# Nanobody mutations against the sulfurtransferase SseA

Target, 3-mercaptopyruvate sulfurtransferase SseA from Bacillales: MQDVQQASASGSVVLIDSRYARRYAGLEEPIDAKAGHIPGAVNYFWKDVLNADGRWSGVDALEERFVKLGKDDAIIVYCGSGVSACPNVIALEEAGYTNVKLYSGSWSDWISYEENAVAIGNAEAHKDV

Starting nanobody, numbered sequentially like the target: QVQLQESGGGLVQAGGSLRLSCAASGNISNDLAAGWYRQAPGKERELVAGIFGTRLIHYADSVKGRFTISRDNAKNTVYLQMNSLKPEDTAVYYCAVFSAKTVYEDNDMDYWGQGTQVTVSS

Predicted starting complex, target first:
Amino acid sequence: MQDVQQASASGSVVLIDSRYARRYAGLEEPIDAKAGHIPGAVNYFWKDVLNADGRWSGVDALEERFVKLGKDDAIIVYCGSGVSACPNVIALEEAGYTNVKLYSGSWSDWISYEENAVAIGNAEAHKDV
Amino acid sequence: QVQLQESGGGLVQAGGSLRLSCAASGNISNDLAAGWYRQAPGKERELVAGIFGTRLIHYADSVKGRFTISRDNAKNTVYLQMNSLKPEDTAVYYCAVFSAKTVYEDNDMDYWGQGTQVTVSS
């Protein structure tokens, strides 16, 4: 959790929110007490590692998905409670990203501390401009 | 509703082995994700091993080569074989499974066991 607080504050570590886009944006939250995402996190919905058949995407597709991230970037992945982030961790490792960590407590842990800020909307999305 | 029950923990000397089992009641999606997590005193919970589908497996660097995750879909059970145990492996070990029913993560629920203590003495 402390590593995630530092990453959120500094912006030097890529934070990945694996949850559905409407939860990330703060538009829906049927599970947790607070809607939104960790400030600075970008959204990569975990199911998008699957192709249209519901099978694991090939390495070329995964590389394209993560193309905006540097291969040497420090990356922390989270979700709601830590389990559905695993597909993104595995996909990043298969795509050749070597510094990937999981925030096991995820959103449910983050929001349990009043000192932790919450962001809403899609302003944190990575763009290649 | 899915309930998870871990078993197989206990006290073992360094260099020893334990096999953890996680039996699930109810319907789980054995085609997605299951995993073992651990929490040592004063430390954050960490992913130890994850299995996605039948063949995509991730291990924490600290356990690679020593631990093996597996699943038996007919028994709705996930296993963690722990070999060459070290005092640093001392923790409460939690089983977790991911049950997906729709496109939305919000209808996809993470289920956690109560935890089983593993203690490795030197």

All structures and binding effects described here are computed, not measured.

## The middle of CDR3

Problem: What does E105D do to the starting design, the first parent?

Solution: It is predicted to diminish binding. Binder Glu105 has no stable target contact, and the mutant cannot be placed confidently, so the contacts offer no explanation.

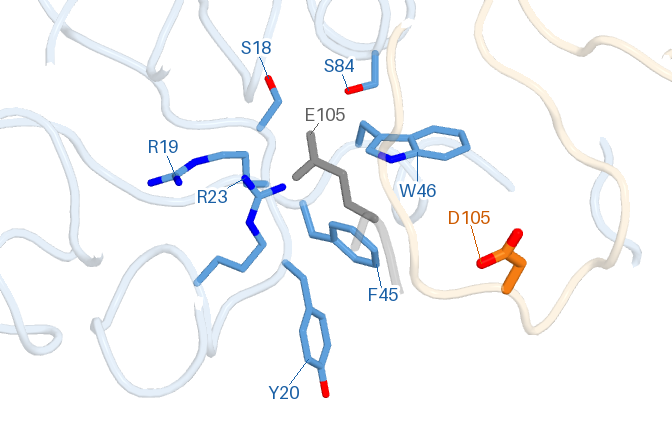
E105D overlaid on the parent's pose near target Tyr20, Phe45 and Trp46, with the old side chain gray, the new one orange and target residues blue. Only one of the repeated predictions is pictured each time, with dashes for its possible hydrogen bonds; the discussion ignores those that don't recur across predictions.

Problem: How does V103D fare?

Solution: It scores below the parent. The backbone of binder Val103 hydrogen-bonds to target Lys47, whereas the mutant has no reliable pose. A negative charge near a lysine is no guarantee of a gain.

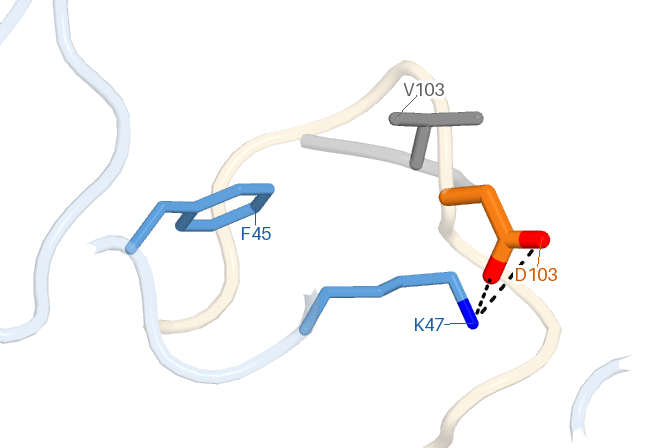
V103D with target Phe45 and Lys47.

Problem: What about T102Y?

Solution: This mutation is predicted to diminish binding. Binder Thr102 also bonds to target Lys47 through its backbone. The mutant's placement is uncertain, though a bulky ring might disturb the loop. The starting design remains the parent.

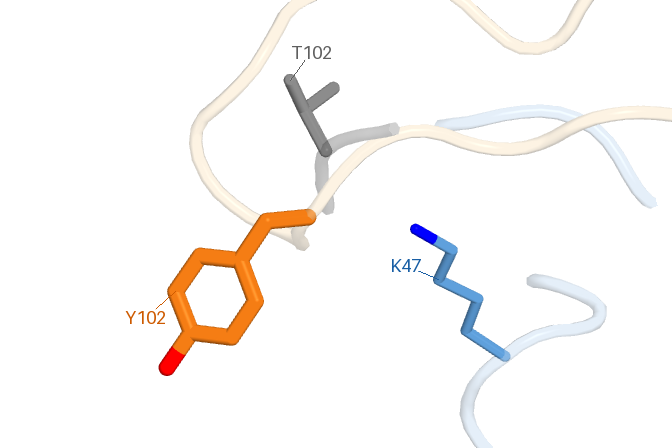
T102Y overlaid on the parent's pose beside target Lys47.

## CDR2 and the length of CDR3

Problem: What follows from L56Q in CDR2?

Solution: L56Q is predicted to boost binding and is kept. Glutamine rests against target Trp56 and Ile90, as leucine did. Elsewhere, binder Arg45 gains a hydrogen bond to target Ser104, while binder Tyr37 leaves target Leu102. A polar tip may suit this spot, although the local contacts do not show why.

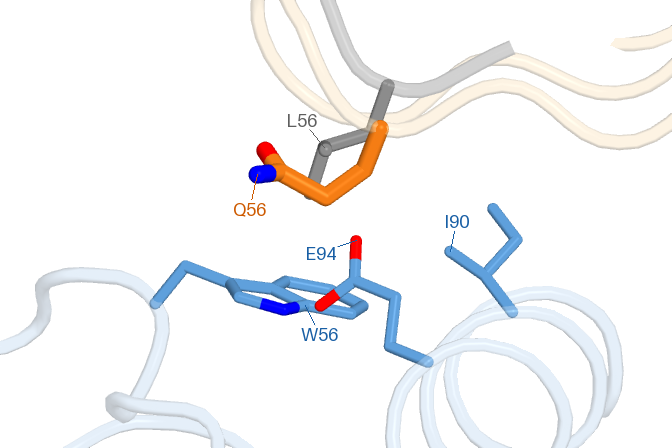
L56Q with target Trp56, Ile90 and Glu94.

Problem: Does V97I in CDR3 matter?

Solution: It scores level with the parent and is dropped. Both side chains only graze target Val83, so the extra carbon seems to add little. Binder Asn107 picks up contact with target Ile31, to no clear benefit.

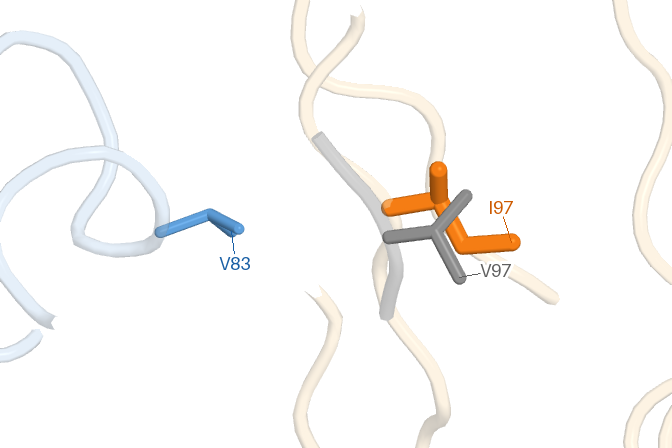
V97I with target Val83.

Problem: How does CDR3 respond to D108P?

Solution: The mutant scores above the parent and replaces it. In the parent, Asp108 only brushes target Ile31 and Trp46. Proline packs against Trp46, and binder Asp106 gains a salt bridge to target Lys47, though binder Ala100 loses Trp46. Proline's ring probably suits the aromatic surface while steadying the loop.

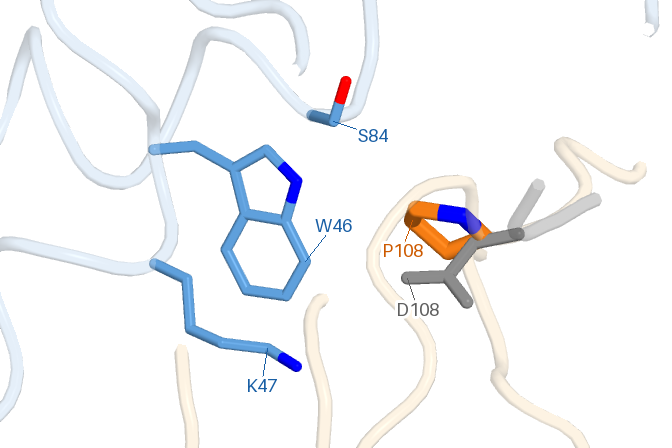
D108P with target Trp46, Lys47 and Ser84.

Problem: What is the effect of Y104S?

Solution: Predicted binding is essentially unchanged, and Tyr104 stays. Its backbone hydrogen-bonds to target Lys47, while serine makes no lasting contact. Neither that bond nor the ring appears essential.

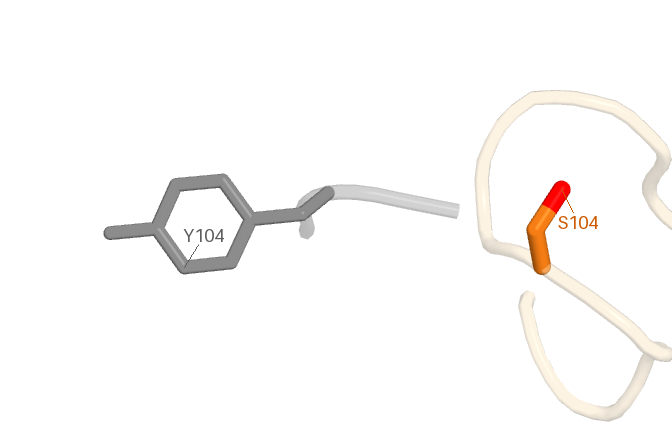
Y104S with the old binder overlaid on the new pose and no target residue near enough to draw.

Problem: What happens with A96F at the base of CDR3?

Solution: A96F is predicted to diminish binding. Phenylalanine presses on target Val83, which alanine hardly reaches, and binder Leu32 gains contact with target Trp46. However, binder Arg45 loses a hydrogen bond to target Ser104. The added bulk may unsettle the neighboring framework.

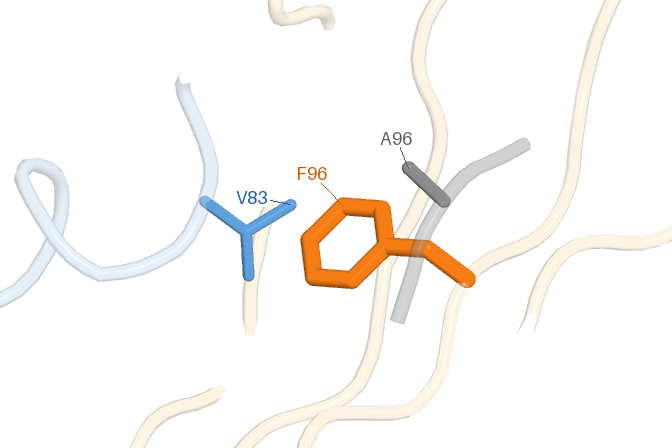
A96F with target Val83.

Problem: And F98A, two residues along?

Solution: It is predicted to boost binding and joins the parent. Phe98 lies against target Trp46, Val83, Ser84 and Pro87. Alanine keeps only Val83 and Ser84, but binder Ala33 now reaches Pro87. Removing the ring plausibly lets the surrounding surfaces sit closer.

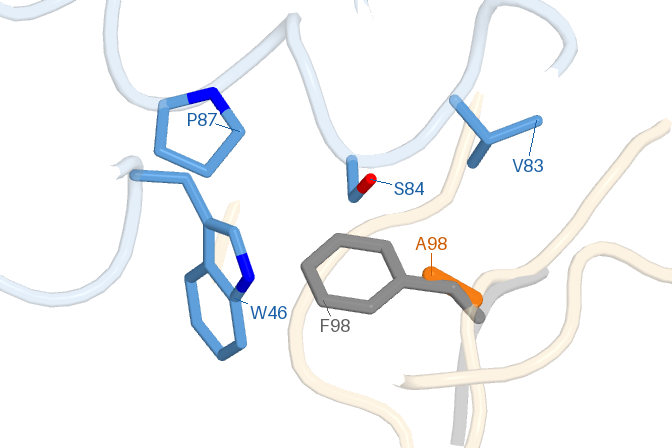
F98A with target Trp46, Val83, Ser84 and Pro87.

## CDR1 and CDR2 beside target Pro87

Problem: Where does A33G in CDR1 leave the design?

Solution: The mutant scores below the parent. Ala33 fits against target Val83 and Pro87, whereas glycine only skims Val83. The methyl group probably fills a small nonpolar gap, and glycine may also loosen the backbone.

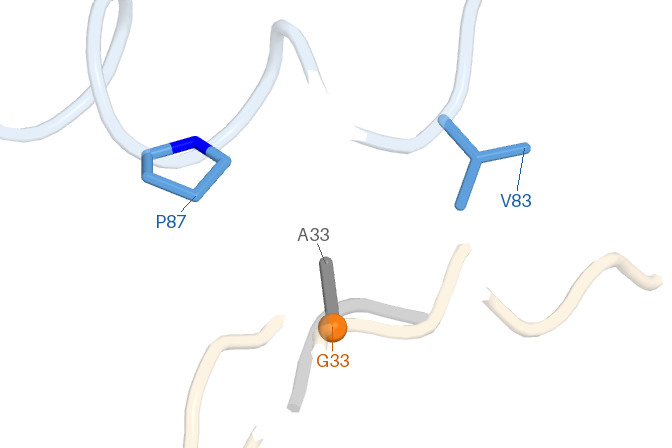
A33G with target Val83 and Pro87.

Problem: What does G50F do in CDR2?

Solution: It is predicted to diminish binding sharply. Gly50 scarcely meets target Ile90. Phenylalanine contacts Cys86, Pro87 and Ile90, but the nanobody shifts. New contacts form, including a hydrogen bond from binder Gln56 to target Glu94. Meanwhile, binder Ala33 leaves target Pro87, and binder Tyr37 and Glu44 lose their bonds to the backbones of target Gly82 and Met1. The ring seems too large for the parent's pose.

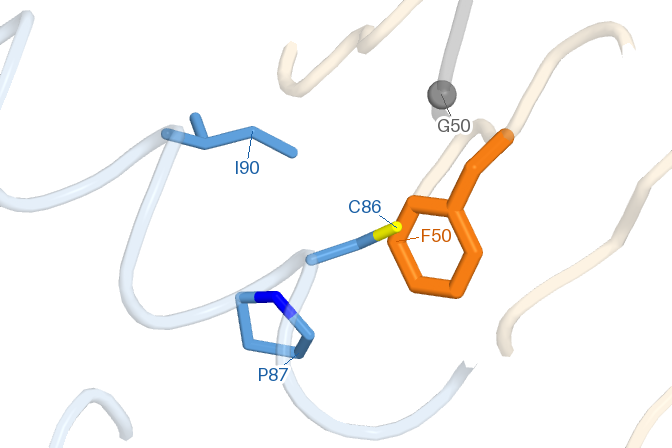
G50F with target Cys86, Pro87 and Ile90.

## The flanks of CDR3 and the tip of CDR2

Problem: How does P108Y compare?

Solution: It scores below the parent, which still carries L56Q/F98A/D108P. Tyrosine lies against target Trp46 just as proline does. Binder Tyr37 gains target Val83 and binder Trp112 bonds to target Ser81, but binder His58 stops packing against target Glu93. Touching Trp46 is apparently not enough, and proline's compact rigidity may matter.

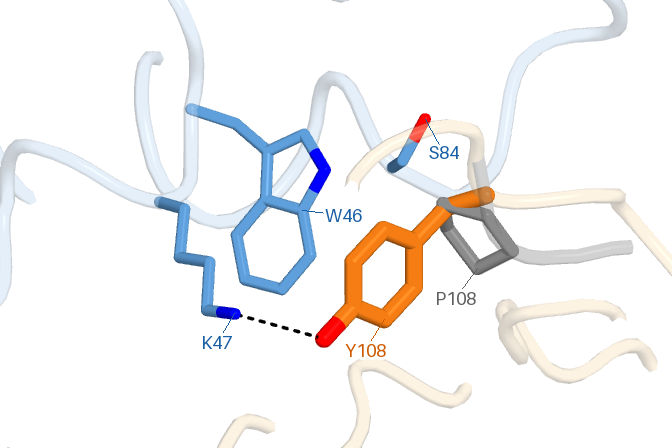
P108Y with target Trp46, Lys47 and Ser84.

Problem: What comes of D106Y?

Solution: Predicted binding holds about steady, and Asp106 is retained. Both residues contact target Tyr20 and Phe45. Tyrosine gives up the salt bridge to target Lys47 and a backbone hydrogen bond to target Trp46, and leans on Lys47 instead. The new packing may offset the lost polar bonds.

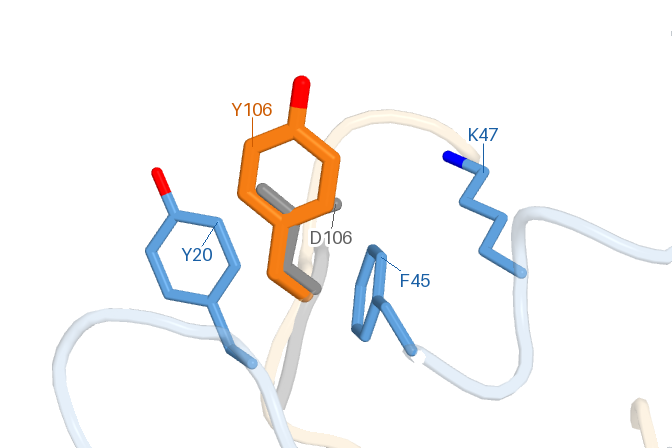
D106Y with target Tyr20, Phe45 and Lys47.

Problem: What does M109V change?

Solution: The mutation is predicted to boost binding and is carried forward. Met109 touches target Ile31, while valine has no steady target contact, and binder Ala98 also loses target Val83. These losses do not explain the gain. Perhaps the shorter, branched side chain helps set the loop's shape.

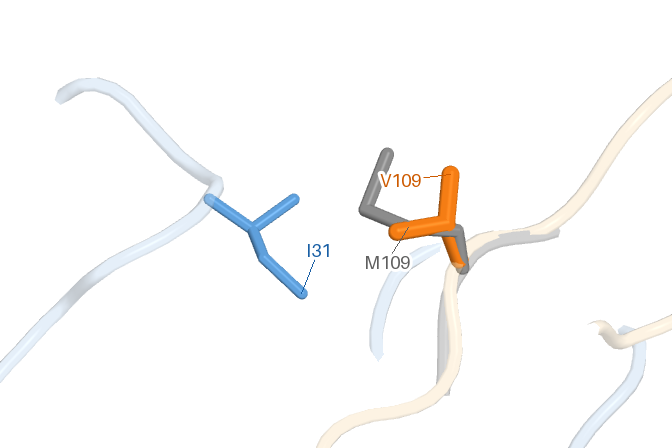
M109V with target Ile31.

Problem: What happens when Q56L restores the original CDR2 residue?

Solution: The mutant scores far below the parent. Both residues pack against target Trp56 and Ile90, but in this parent Gln56 also hydrogen-bonds to Trp56, which leucine's side chain cannot do. Binder Phe52 loses target Trp46 as well, though binder Ala98 regains target Val83. The polar amide is a likely reason for the preference.

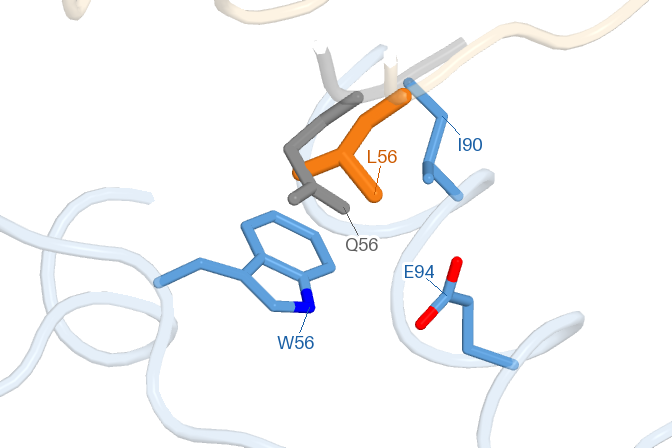
Q56L with target Trp56, Ile90 and Glu94.

Problem: How is A96P received in CDR3?

Solution: A steep drop in predicted binding follows. Proline packs against target Val83 more fully than alanine, and binder Asp110 bonds to that residue's backbone. Yet binder Tyr37 loses packing on target Gly82, and binder Arg45 and Asp106 lose hydrogen bonds to target Ser81 and Trp46, respectively. Like phenylalanine, proline may crowd this site, and it could also distort the strand.

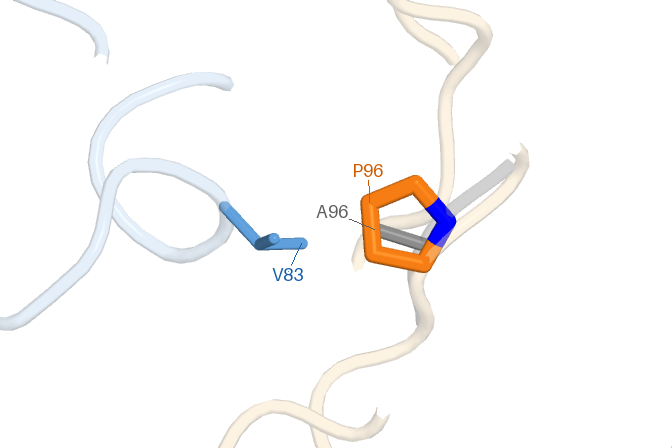
A96P with target Val83.

Problem: What does P108S do?

Solution: P108S is predicted to diminish binding and is discarded. Serine trades the packing on target Trp46 for a hydrogen bond to target Ser84. Binder Tyr37 and Ala98 gain contact with target Val83, but binder Gln56 and Asp106 lose hydrogen bonds to target Trp56 and Trp46, and binder His58 loses packing on target Glu93. This again suggests that proline helps hold the loop in place.

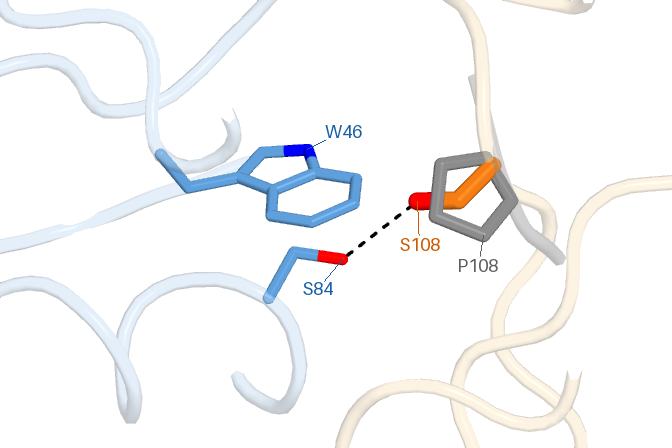
P108S with target Trp46 and Ser84.

## The whole interface

The best design carries L56Q/F98A/D108P/M109V. It scores far above the start and has a confidently predicted interface.

Its sequence: QVQLQESGGGLVQAGGSLRLSCAASGNISNDLAAGWYRQAPGKERELVAGIFGTRQIHYADSVKGRFTISRDNAKNTVYLQMNSLKPEDTAVYYCAVASAKTVYEDNPVDYWGQGTQVTVSS

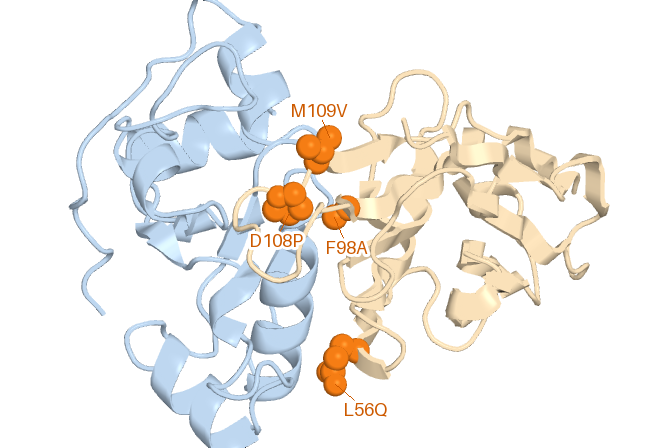
The final complex, with the target pale blue, the binder pale orange and the mutated side chains as orange spheres.

The predictions favor a close fit over the target's nonpolar Trp46, Val83, Pro87 and Ile90. On the binder, that means small residues at Ala33, Gly50, Ala96 and Ala98, with Ala33 keeping its methyl group. Proline at 108, against target Trp46, is preferred to aspartate, tyrosine or serine, and valine at 109 to methionine. Binder position 56 favors glutamine, which can both pack and hydrogen-bond at target Trp56.

Binder residues 103 to 105 offer backbone hydrogen bonds to target Lys47, and Asp106 adds a salt bridge, although positions 104 and 106 each tolerate a very different side chain. Other modelled contacts go untested by mutation. Binder Leu32, Leu47, Phe52 and Trp112 supply hydrophobic packing, while binder Tyr37, Glu44, Arg45, His58 and Asp110 hydrogen-bond to target Gly82, Met1, Ser104, Glu93 and Ser81, respectively.

The predictions argue against large rings at binder positions 50, 96, 98 and 102, proline at 96, and aspartate at 103 or 105. Extra local contact tends not to pay when it costs hydrogen bonds elsewhere in the interface.